# A nanobody against a Pseudomonas DUF1652 domain-containing protein

Target sequence: MYSKPDIQRILETAFLPSKCECVVSGNDSFSVKLINPASGDIELYVAAISWSELSTSRSIAKLVLSLKEQRDLMGKMELSMKRLG

Starting nanobody, numbered sequentially along the chain: QVQLVESGGGPVEAGGSLRLSCAASGRTLGLLATAWFRQAPGKEREFLSVLTWSGSFTSIADSVKGRFTMSRDPAKITVYLQMNGLKPEDTAVYYCAALTAPYSDDYRSESSYGDWGQGTQVTVSS

This is the structural model for those sequences.
Amino acid sequence: MYSKPDIQRILETAFLPSKCECVVSGNDSFSVKLINPASGDIELYVAAISWSELSTSRSIAKLVLSLKEQRDLMGKMELSMKRLG
Amino acid sequence: QVQLVESGGGPVEAGGSLRLSCAASGRTLGLLATAWFRQAPGKEREFLSVLTWSGSFTSIADSVKGRFTMSRDPAKITVYLQMNGLKPEDTAVYYCAALTAPYSDDYRSESSYGDWGQGTQVTVSS
């Protein structure tokens, strides 16, 4: 079992060079914000992630992969939306 | 899965201003953007504005351009619609809606949005 600070540390290092800010949002959840270090732009924001979902290293790894995939999707969507204007 | 709650509606005199809020809660994995729509009695829902959660893209409908402005609080999952110069034809129920993956490029279409608030009434008197 990972502690909340350990999970936070893992998440905050998993996305380099992007900056990851983890913010606790009550007893049972937190949010993740991924920030482009050069521009300061928010690359992804996800709230209400349950600590209870992150009981194992496998579940933490699955979350990291999911967040990376969502960041990539967000980037593609925003580019497409800009073209449509 | 994403819960949206609008607030800030109410009666207002023509020429007045209102600021609507849309607070999101619940699980937001896959939340890409939040939009505002409105629906006047007997009409179809009308797209007003969209803002991506990164803040890198926004669009506003020509019908309200120059009068309405959308913004977000980057510390919260909350978006705002600032409405200035209100007219009686702006009377409607205003909805916020969440665009989630898998997404459609057609962000102006209500069918692209999977989660909706209950709406807040704006009534503009002459």
């Amino acid at each position: 079992m990972y502690s909340k600070p350990d999970i936070q540390r893992i998440l905050e290092t998993a996305f380099l060079p992007s900056k990851c800010e983890c913010v606790v949002s009550g007893n049972d959840s937190f949010s993740v914000k991924l920030i482009n270090p050069a521009s300061g732009d928010i690359e992804l924001y996800v709230a209400a992630i349950s600590w209870s979902e992150l009981s194992t290293s496998r579940s933490i790894a699955k979350l990291v992969l999911s967040l990376k995939e969502q960041r990539d999707l967000m980037g593609k969507m925003e580019l497409s939306m800009k073209r449509l204007g | 899965q994403v819960q949206l709650v609008e607030s800030g509606g109410g009666p207002v005199e023509a020429g007045g201003s209102l600021r609507l809020s849309c607070a999101a809660s619940g699980r937001t994995l896959g939340l890409l953007a939040t939009a505002w729509f409105r629906q006047a009695p007997g009409k179809e829902r009308e797209f007003l504005s969209v803002l991506t959660w990164s803040g890198s893209f926004t669009s506003i409908a020509d019908s309200v351009k120059g009068r309405f402005t959308m913004s977000r609080d980057p510390a919260k999952i909350t978006v705002y619609l600032q409405m200035n110069g209100l007219k009686p034809e702006d009377t409607a129920v205003y909805y916020c809606a969440a665009l989630t993956a898998p997404y459609s490029d057609d962000y102006r279409s209500e069918s692209s949005y999977g989660d909706w608030g209950q709406g807040t009434q704006v009534t503009v008197s002459s």

All structures and effects on binding described here were computed, not measured.

## The CDR1 and CDR2 loops

The first mutant carried isoleucine in place of Leu31 in CDR1 and glutamine in place of Ser59 in CDR2, and the model suggested that affinity stayed where it was. Position 31 lost a faint contact with target Met74, while Gln59 formed a hydrogen bond to the backbone of target Gly85. The starting design remained the incumbent, the best so far.

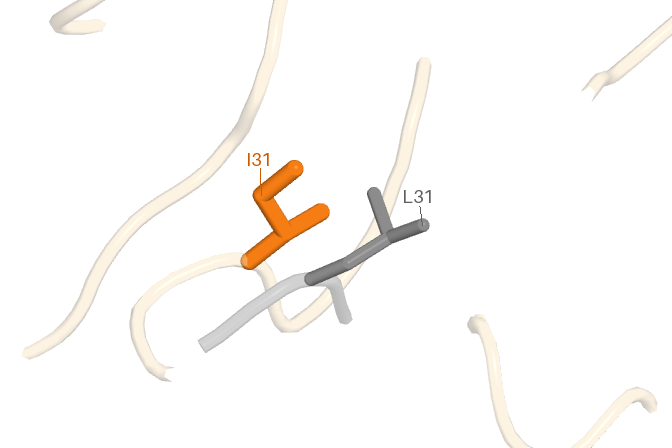
Isoleucine in place of Leu31, with the old side chain gray and the new one orange; target residues, blue in other close-ups, are too distant to appear. The close-ups each come from a single predicted structure, whose polar contacts are dashed; the text goes by what most predictions agree on, which may be fewer bonds.

Given aspartate in place of Ser56 in CDR2, the mutant was expected to equal the incumbent. Serine had hydrogen-bonded to target Glu78. Aspartate formed a salt bridge with target Lys82 but brought a negative charge near Glu78, so attraction and repulsion may have cancelled.

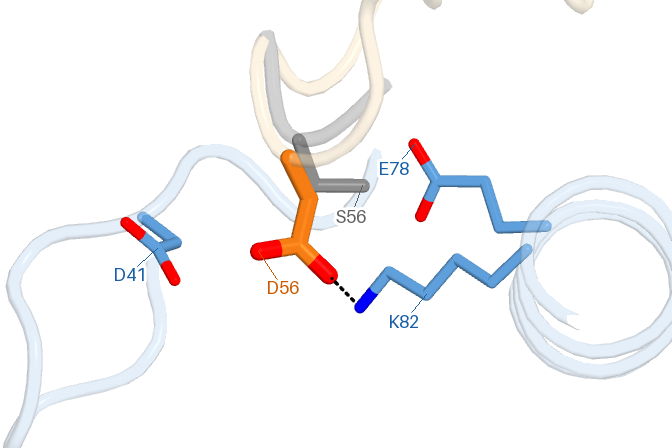
Aspartate in place of Ser56, with target Asp41, Glu78 and Lys82.

The predicted effect of threonine in place of Ser54, also in CDR2, was neutral. Threonine kept the hydrogen bond to target Glu78 and, larger by a methyl group, reached target Ile42, Leu44 and Met74. Contacts elsewhere were both gained and lost, and the replacement was not kept.

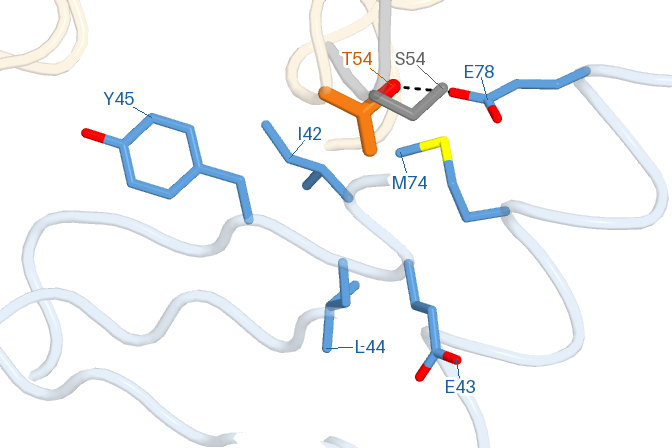
Threonine in place of Ser54, with target Ile42, Leu44, Met74 and Glu78.

Phenylalanine in place of Leu29 in CDR1 tended to leave modelled binding alone. Like leucine, it rested against target Val46 and Gln70, and it also reached Leu67. The site apparently accepted either hydrophobic side chain.

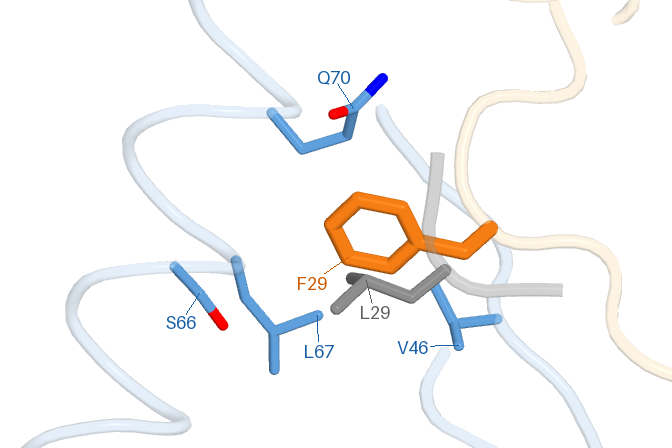
Phenylalanine in place of Leu29, with target Val46, Leu67 and Gln70.

## The target's helical face and its margins

With phenylalanine in place of Leu29 and alanine in place of Tyr107 in CDR3, predicted binding trailed that of the incumbent by a wide margin. Tyr107 had lain against target Met81, and the mutant could not be placed reliably on the target. Since Phe29 alone had been tolerated, removing the tyrosine ring was the likely cause.

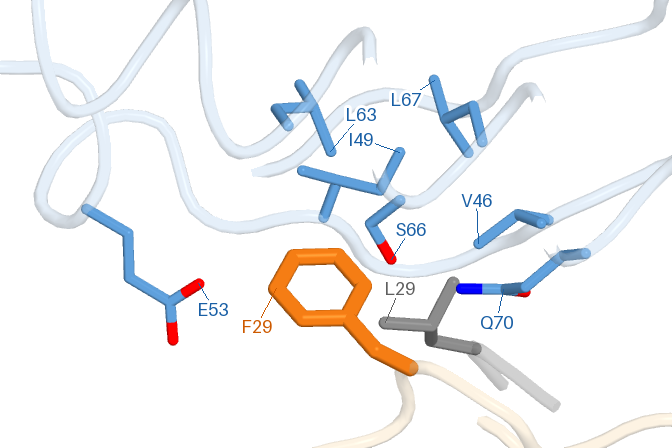
Phenylalanine in place of Leu29 in the double mutant, with target Val46, Leu67 and Gln70.

The model suggested that alanine in place of Ser56 left affinity unchanged. Alanine gave up the hydrogen bond to target Glu78 and only grazed that residue and Lys82, while the backbone of binder Gly30 and Leu31 gained hydrogen bonds to target Gln70. The serine hydroxyl appeared dispensable.

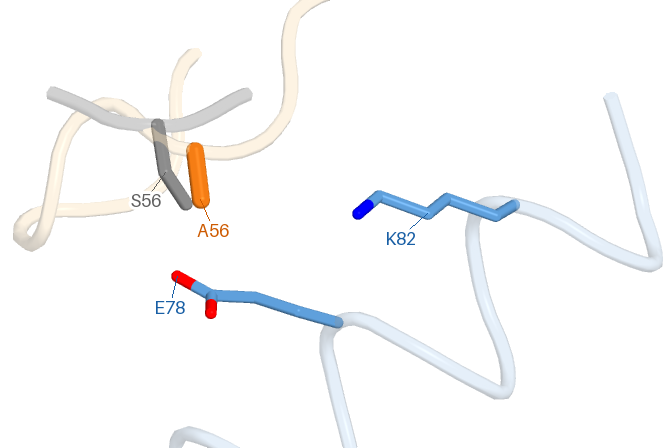
Alanine in place of Ser56, with target Glu78 and Lys82.

Given tyrosine in place of Arg27 in CDR1, the mutant was expected to match the incumbent. A salt bridge with target Glu53 gave way to packing against target Ile49, suggesting that this charge pair was not essential.

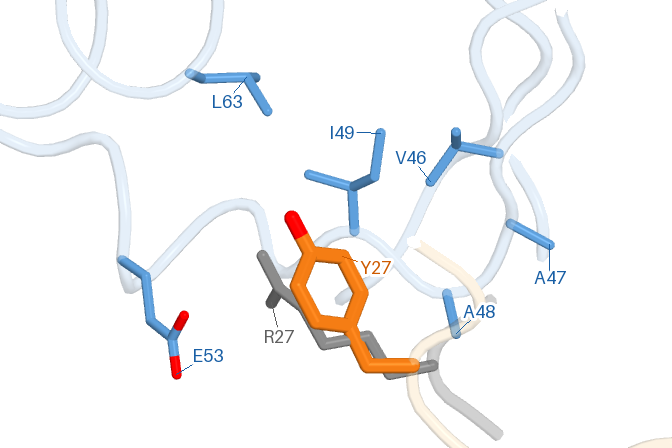
Tyrosine in place of Arg27, with target Ile49 and Glu53.

The computed effect of lysine in place of Tyr107 was a large reduction in binding. Tyrosine had covered target Met81, whereas the lysine mutant yielded no trustworthy complex. With both alanine and lysine faring poorly, the methionine seemed to need a broad, largely nonpolar partner.

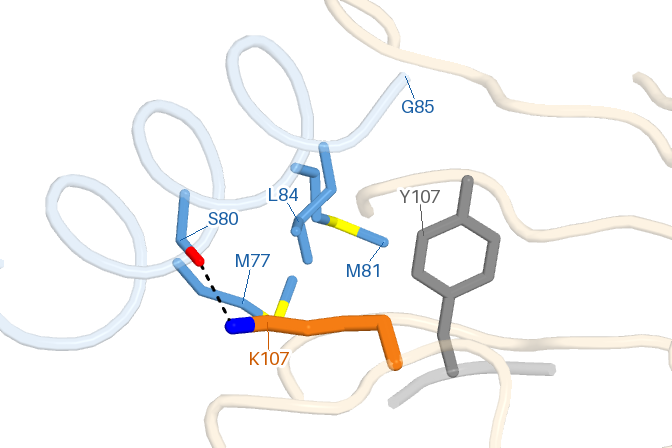
Lysine in place of Tyr107, with target Met77, Met81 and Leu84.

Arginine in place of Ser56 tended to improve predicted binding, and this mutant became the incumbent. Where serine had offered a hydrogen bond, arginine both lay along target Glu78 and formed a salt bridge with it. The backbone bonds to target Gln70 reappeared, and binder Arg27 lost its salt bridge. Because the Gln70 bonds had brought the alanine mutant no gain, the long, positive side chain was the likelier explanation.

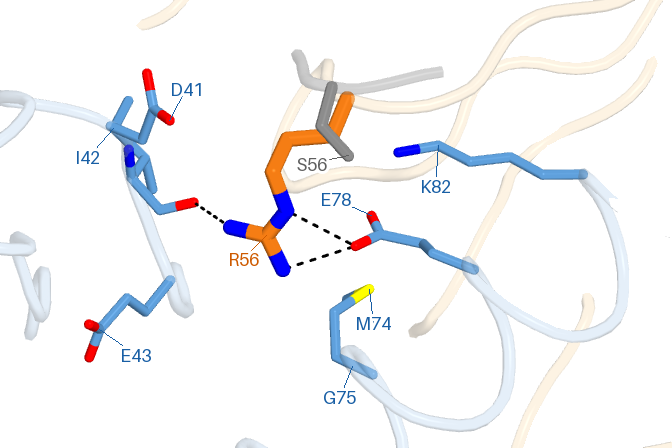
Arginine in place of Ser56, with target Asp41, Glu43, Glu78 and Lys82.

## Aromatic side chains at the interface

With serine in place of Tyr103 in CDR3, modelled binding resembled that of the Arg56 incumbent. Packing against target Leu73 and Met77 disappeared from this position, and binder Asp105 lost its contacts. Binder Leu99 and Thr52 gained contacts with target Met77 and Met81 respectively, perhaps compensating.

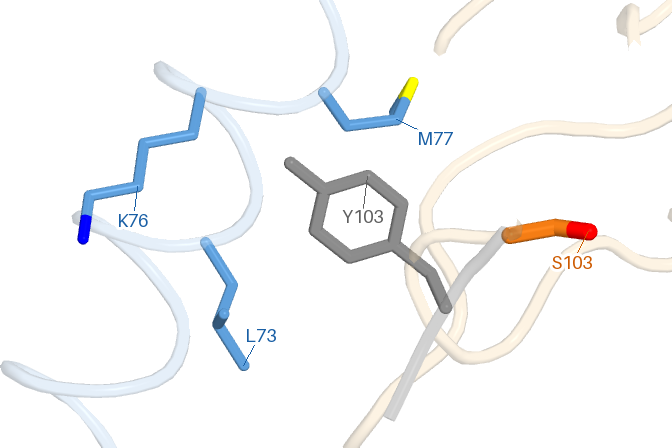
Serine in place of Tyr103, with target Leu73, Lys76 and Met77.

The model suggested that tryptophan in place of Phe57 in CDR2, together with leucine in place of Ala101 in CDR3, left affinity lower than before. Tryptophan touched the same target residues as phenylalanine: Glu78, Met81 and Lys82. Leu101 pressed against target Leu73, which alanine had only brushed, but binder Tyr103 lost that contact and binder Arg108 lost a hydrogen bond to target Gly85. This mutant could not separate the two replacements' effects.

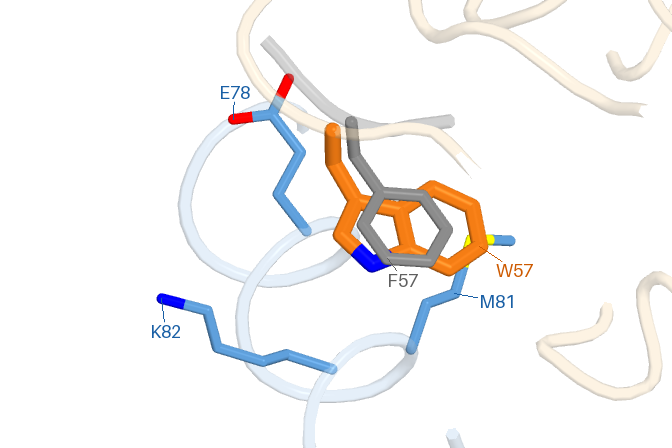
Tryptophan in place of Phe57, with target Glu78, Met81 and Lys82.

Given leucine in place of Phe57, the mutant was expected to fall short of the incumbent. Leucine also met target Glu78, Met81 and Lys82, but binder Arg56 no longer packed against Glu78, and binder Leu32 lost contact with target Met77. Phenylalanine's particular size and flat shape may have suited this surface and supported the neighboring arginine.

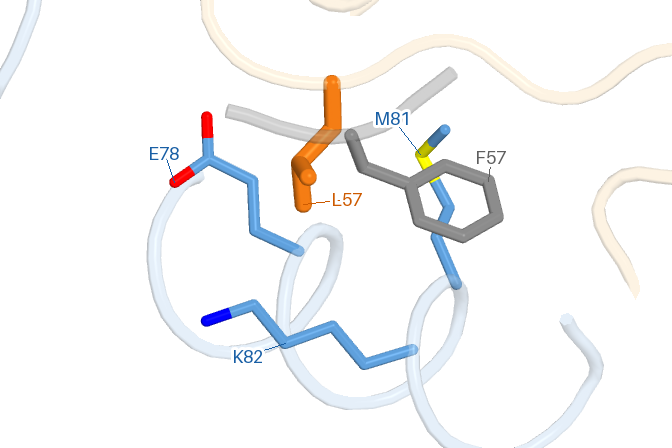
Leucine in place of Phe57, with target Glu78, Met81 and Lys82.

The predicted effect of proline in place of Trp53 in CDR2 was neutral. Tryptophan had scarcely reached target Met74, whereas proline sat against it. The large ring evidently added little to this interface.

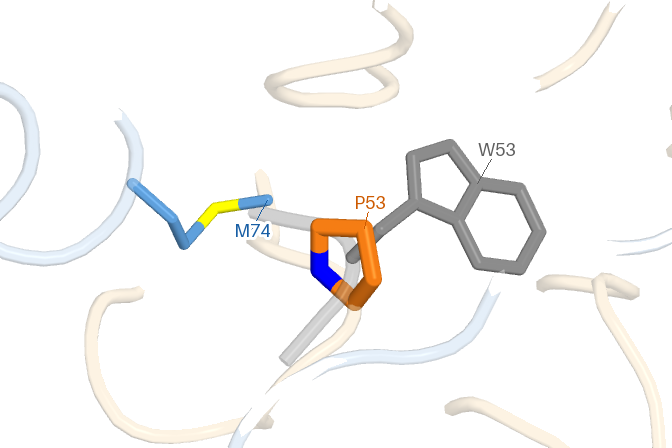
Proline in place of Trp53, with target Met74.

Tyrosine in place of Leu32 in CDR1, combined with threonine in place of Trp53, tended to improve computed binding, and both replacements joined Arg56 in a new incumbent. Leu32 had contacted target Met74 and Met77, and tyrosine extended that coverage along the helix to Gln70 and Leu73. Thr53 only skimmed target Tyr45 and Met74. Elsewhere, binder Ser54 reached target Ile42, while binder Asp105 lost its bond to target Ser80. The wider aromatic contact was a plausible contributor, but neither replacement was tested alone.

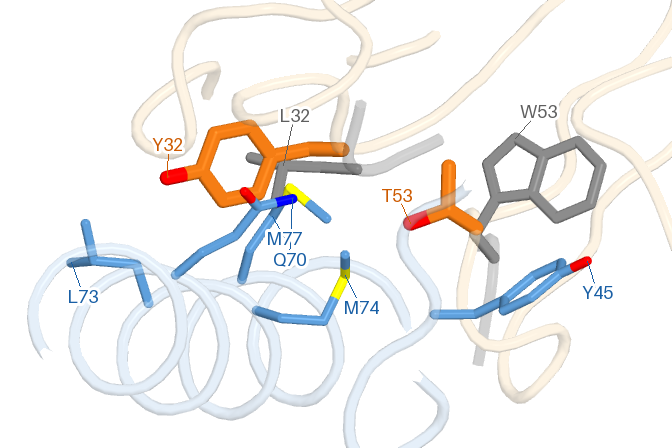
Tyrosine in place of Leu32 and threonine in place of Trp53, with target Tyr45, Gln70, Leu73, Met74 and Met77.

## Short side chains in CDR2 and CDR3

With leucine in place of Ala101, now on its own, predicted binding resembled that of the incumbent. Neither side chain made a lasting target contact, although binder Asp105 regained its bond to target Ser80. This cast suspicion on Trp57 in the earlier pairing, though the background had since changed.

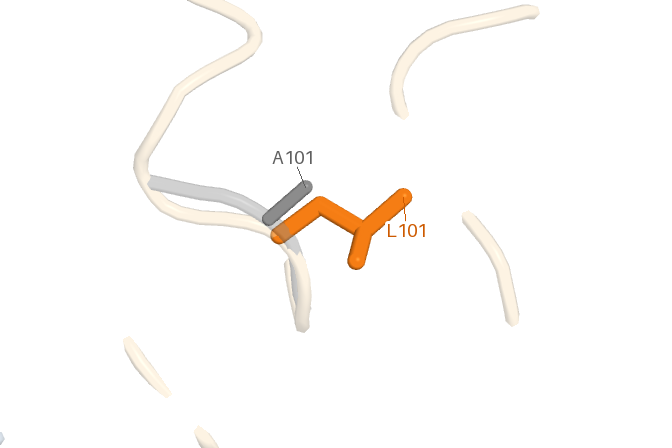
Leucine in place of Ala101, with no target residue near enough to be drawn.

The model suggested that threonine in place of Ser54, tried in this newer background, left affinity higher than before, and the mutant became the incumbent. Serine had touched target Ile42 and hydrogen-bonded to Glu78. Threonine preserved both interactions and added packing against target Glu43 and Met74. The same replacement had been neutral in the starting design despite similar contacts, so its value may have depended on the changes at binder positions 32, 53 and 56.

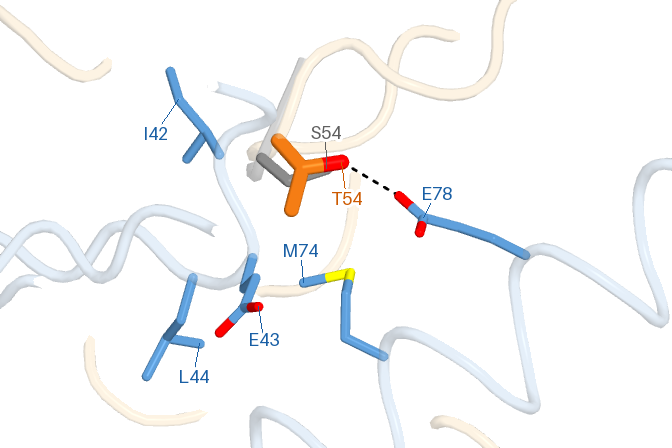
Threonine in place of Ser54, with target Ile42, Glu43, Met74 and Glu78.

Given threonine in place of Asp105 in CDR3, the mutant was expected to equal the incumbent and was not kept. Aspartate had made only glancing contact with target Leu84, and threonine made no steady contact, so little seemed to be at stake.

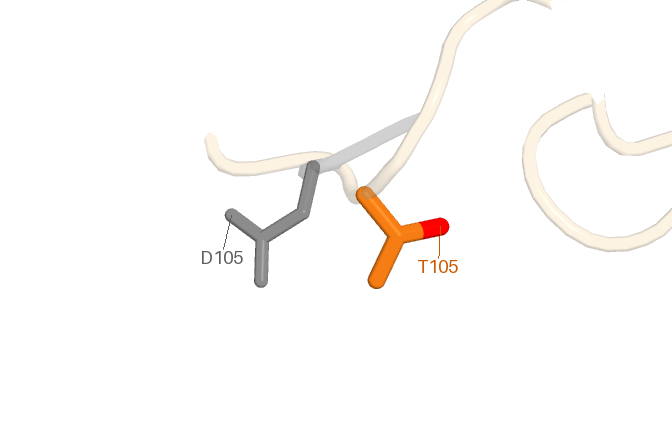
Threonine in place of Asp105, with no target residue near enough to be drawn.

## What the target wants from a binder

The best design carried Tyr32, Thr53, Thr54 and Arg56. It was predicted to bind far better than the starting nanobody, with a confidently modelled interface.

Final sequence: QVQLVESGGGPVEAGGSLRLSCAASGRTLGLYATAWFRQAPGKEREFLSVLTTTGRFTSIADSVKGRFTMSRDPAKITVYLQMNGLKPEDTAVYYCAALTAPYSDDYRSESSYGDWGQGTQVTVSS

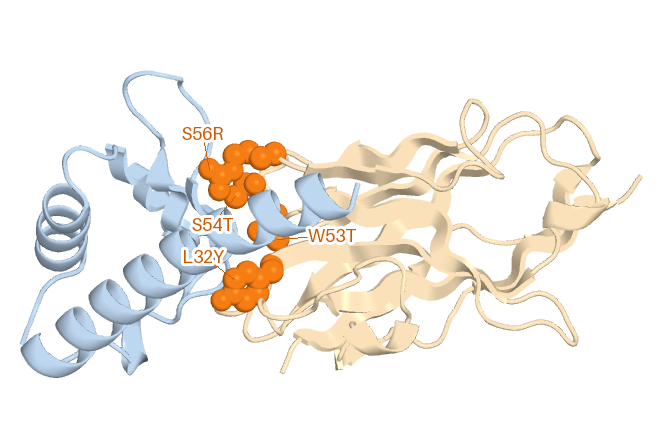
The final complex, with the target pale blue, the binder pale orange and the side chains that differ from the start as orange spheres.

The predictions favored a binder that covered the target's helical face from Gln70 to Leu84. Around target Met81, they favored two aromatic side chains, Phe57 and Tyr107. Around target Glu78, they favored hydroxyl groups from Thr52 and Thr54 and a positive charge from Arg56, with Thr54 also supplying compact nonpolar packing once the other replacements were present. Over target Gln70, Leu73, Met74 and Met77, they favored Tyr32, as tested together with Thr53. Binder position 29 accepted either leucine or phenylalanine against target Val46, and the replacements tried singly at positions 27, 101, 103 and 105 made little difference.

The predictions weighed most heavily against a small or charged residue such as alanine or lysine at binder position 107. They also disfavored leucine, and possibly tryptophan, at position 57. An added contact did not by itself raise predicted affinity, and a replacement that was neutral in one background could help in another.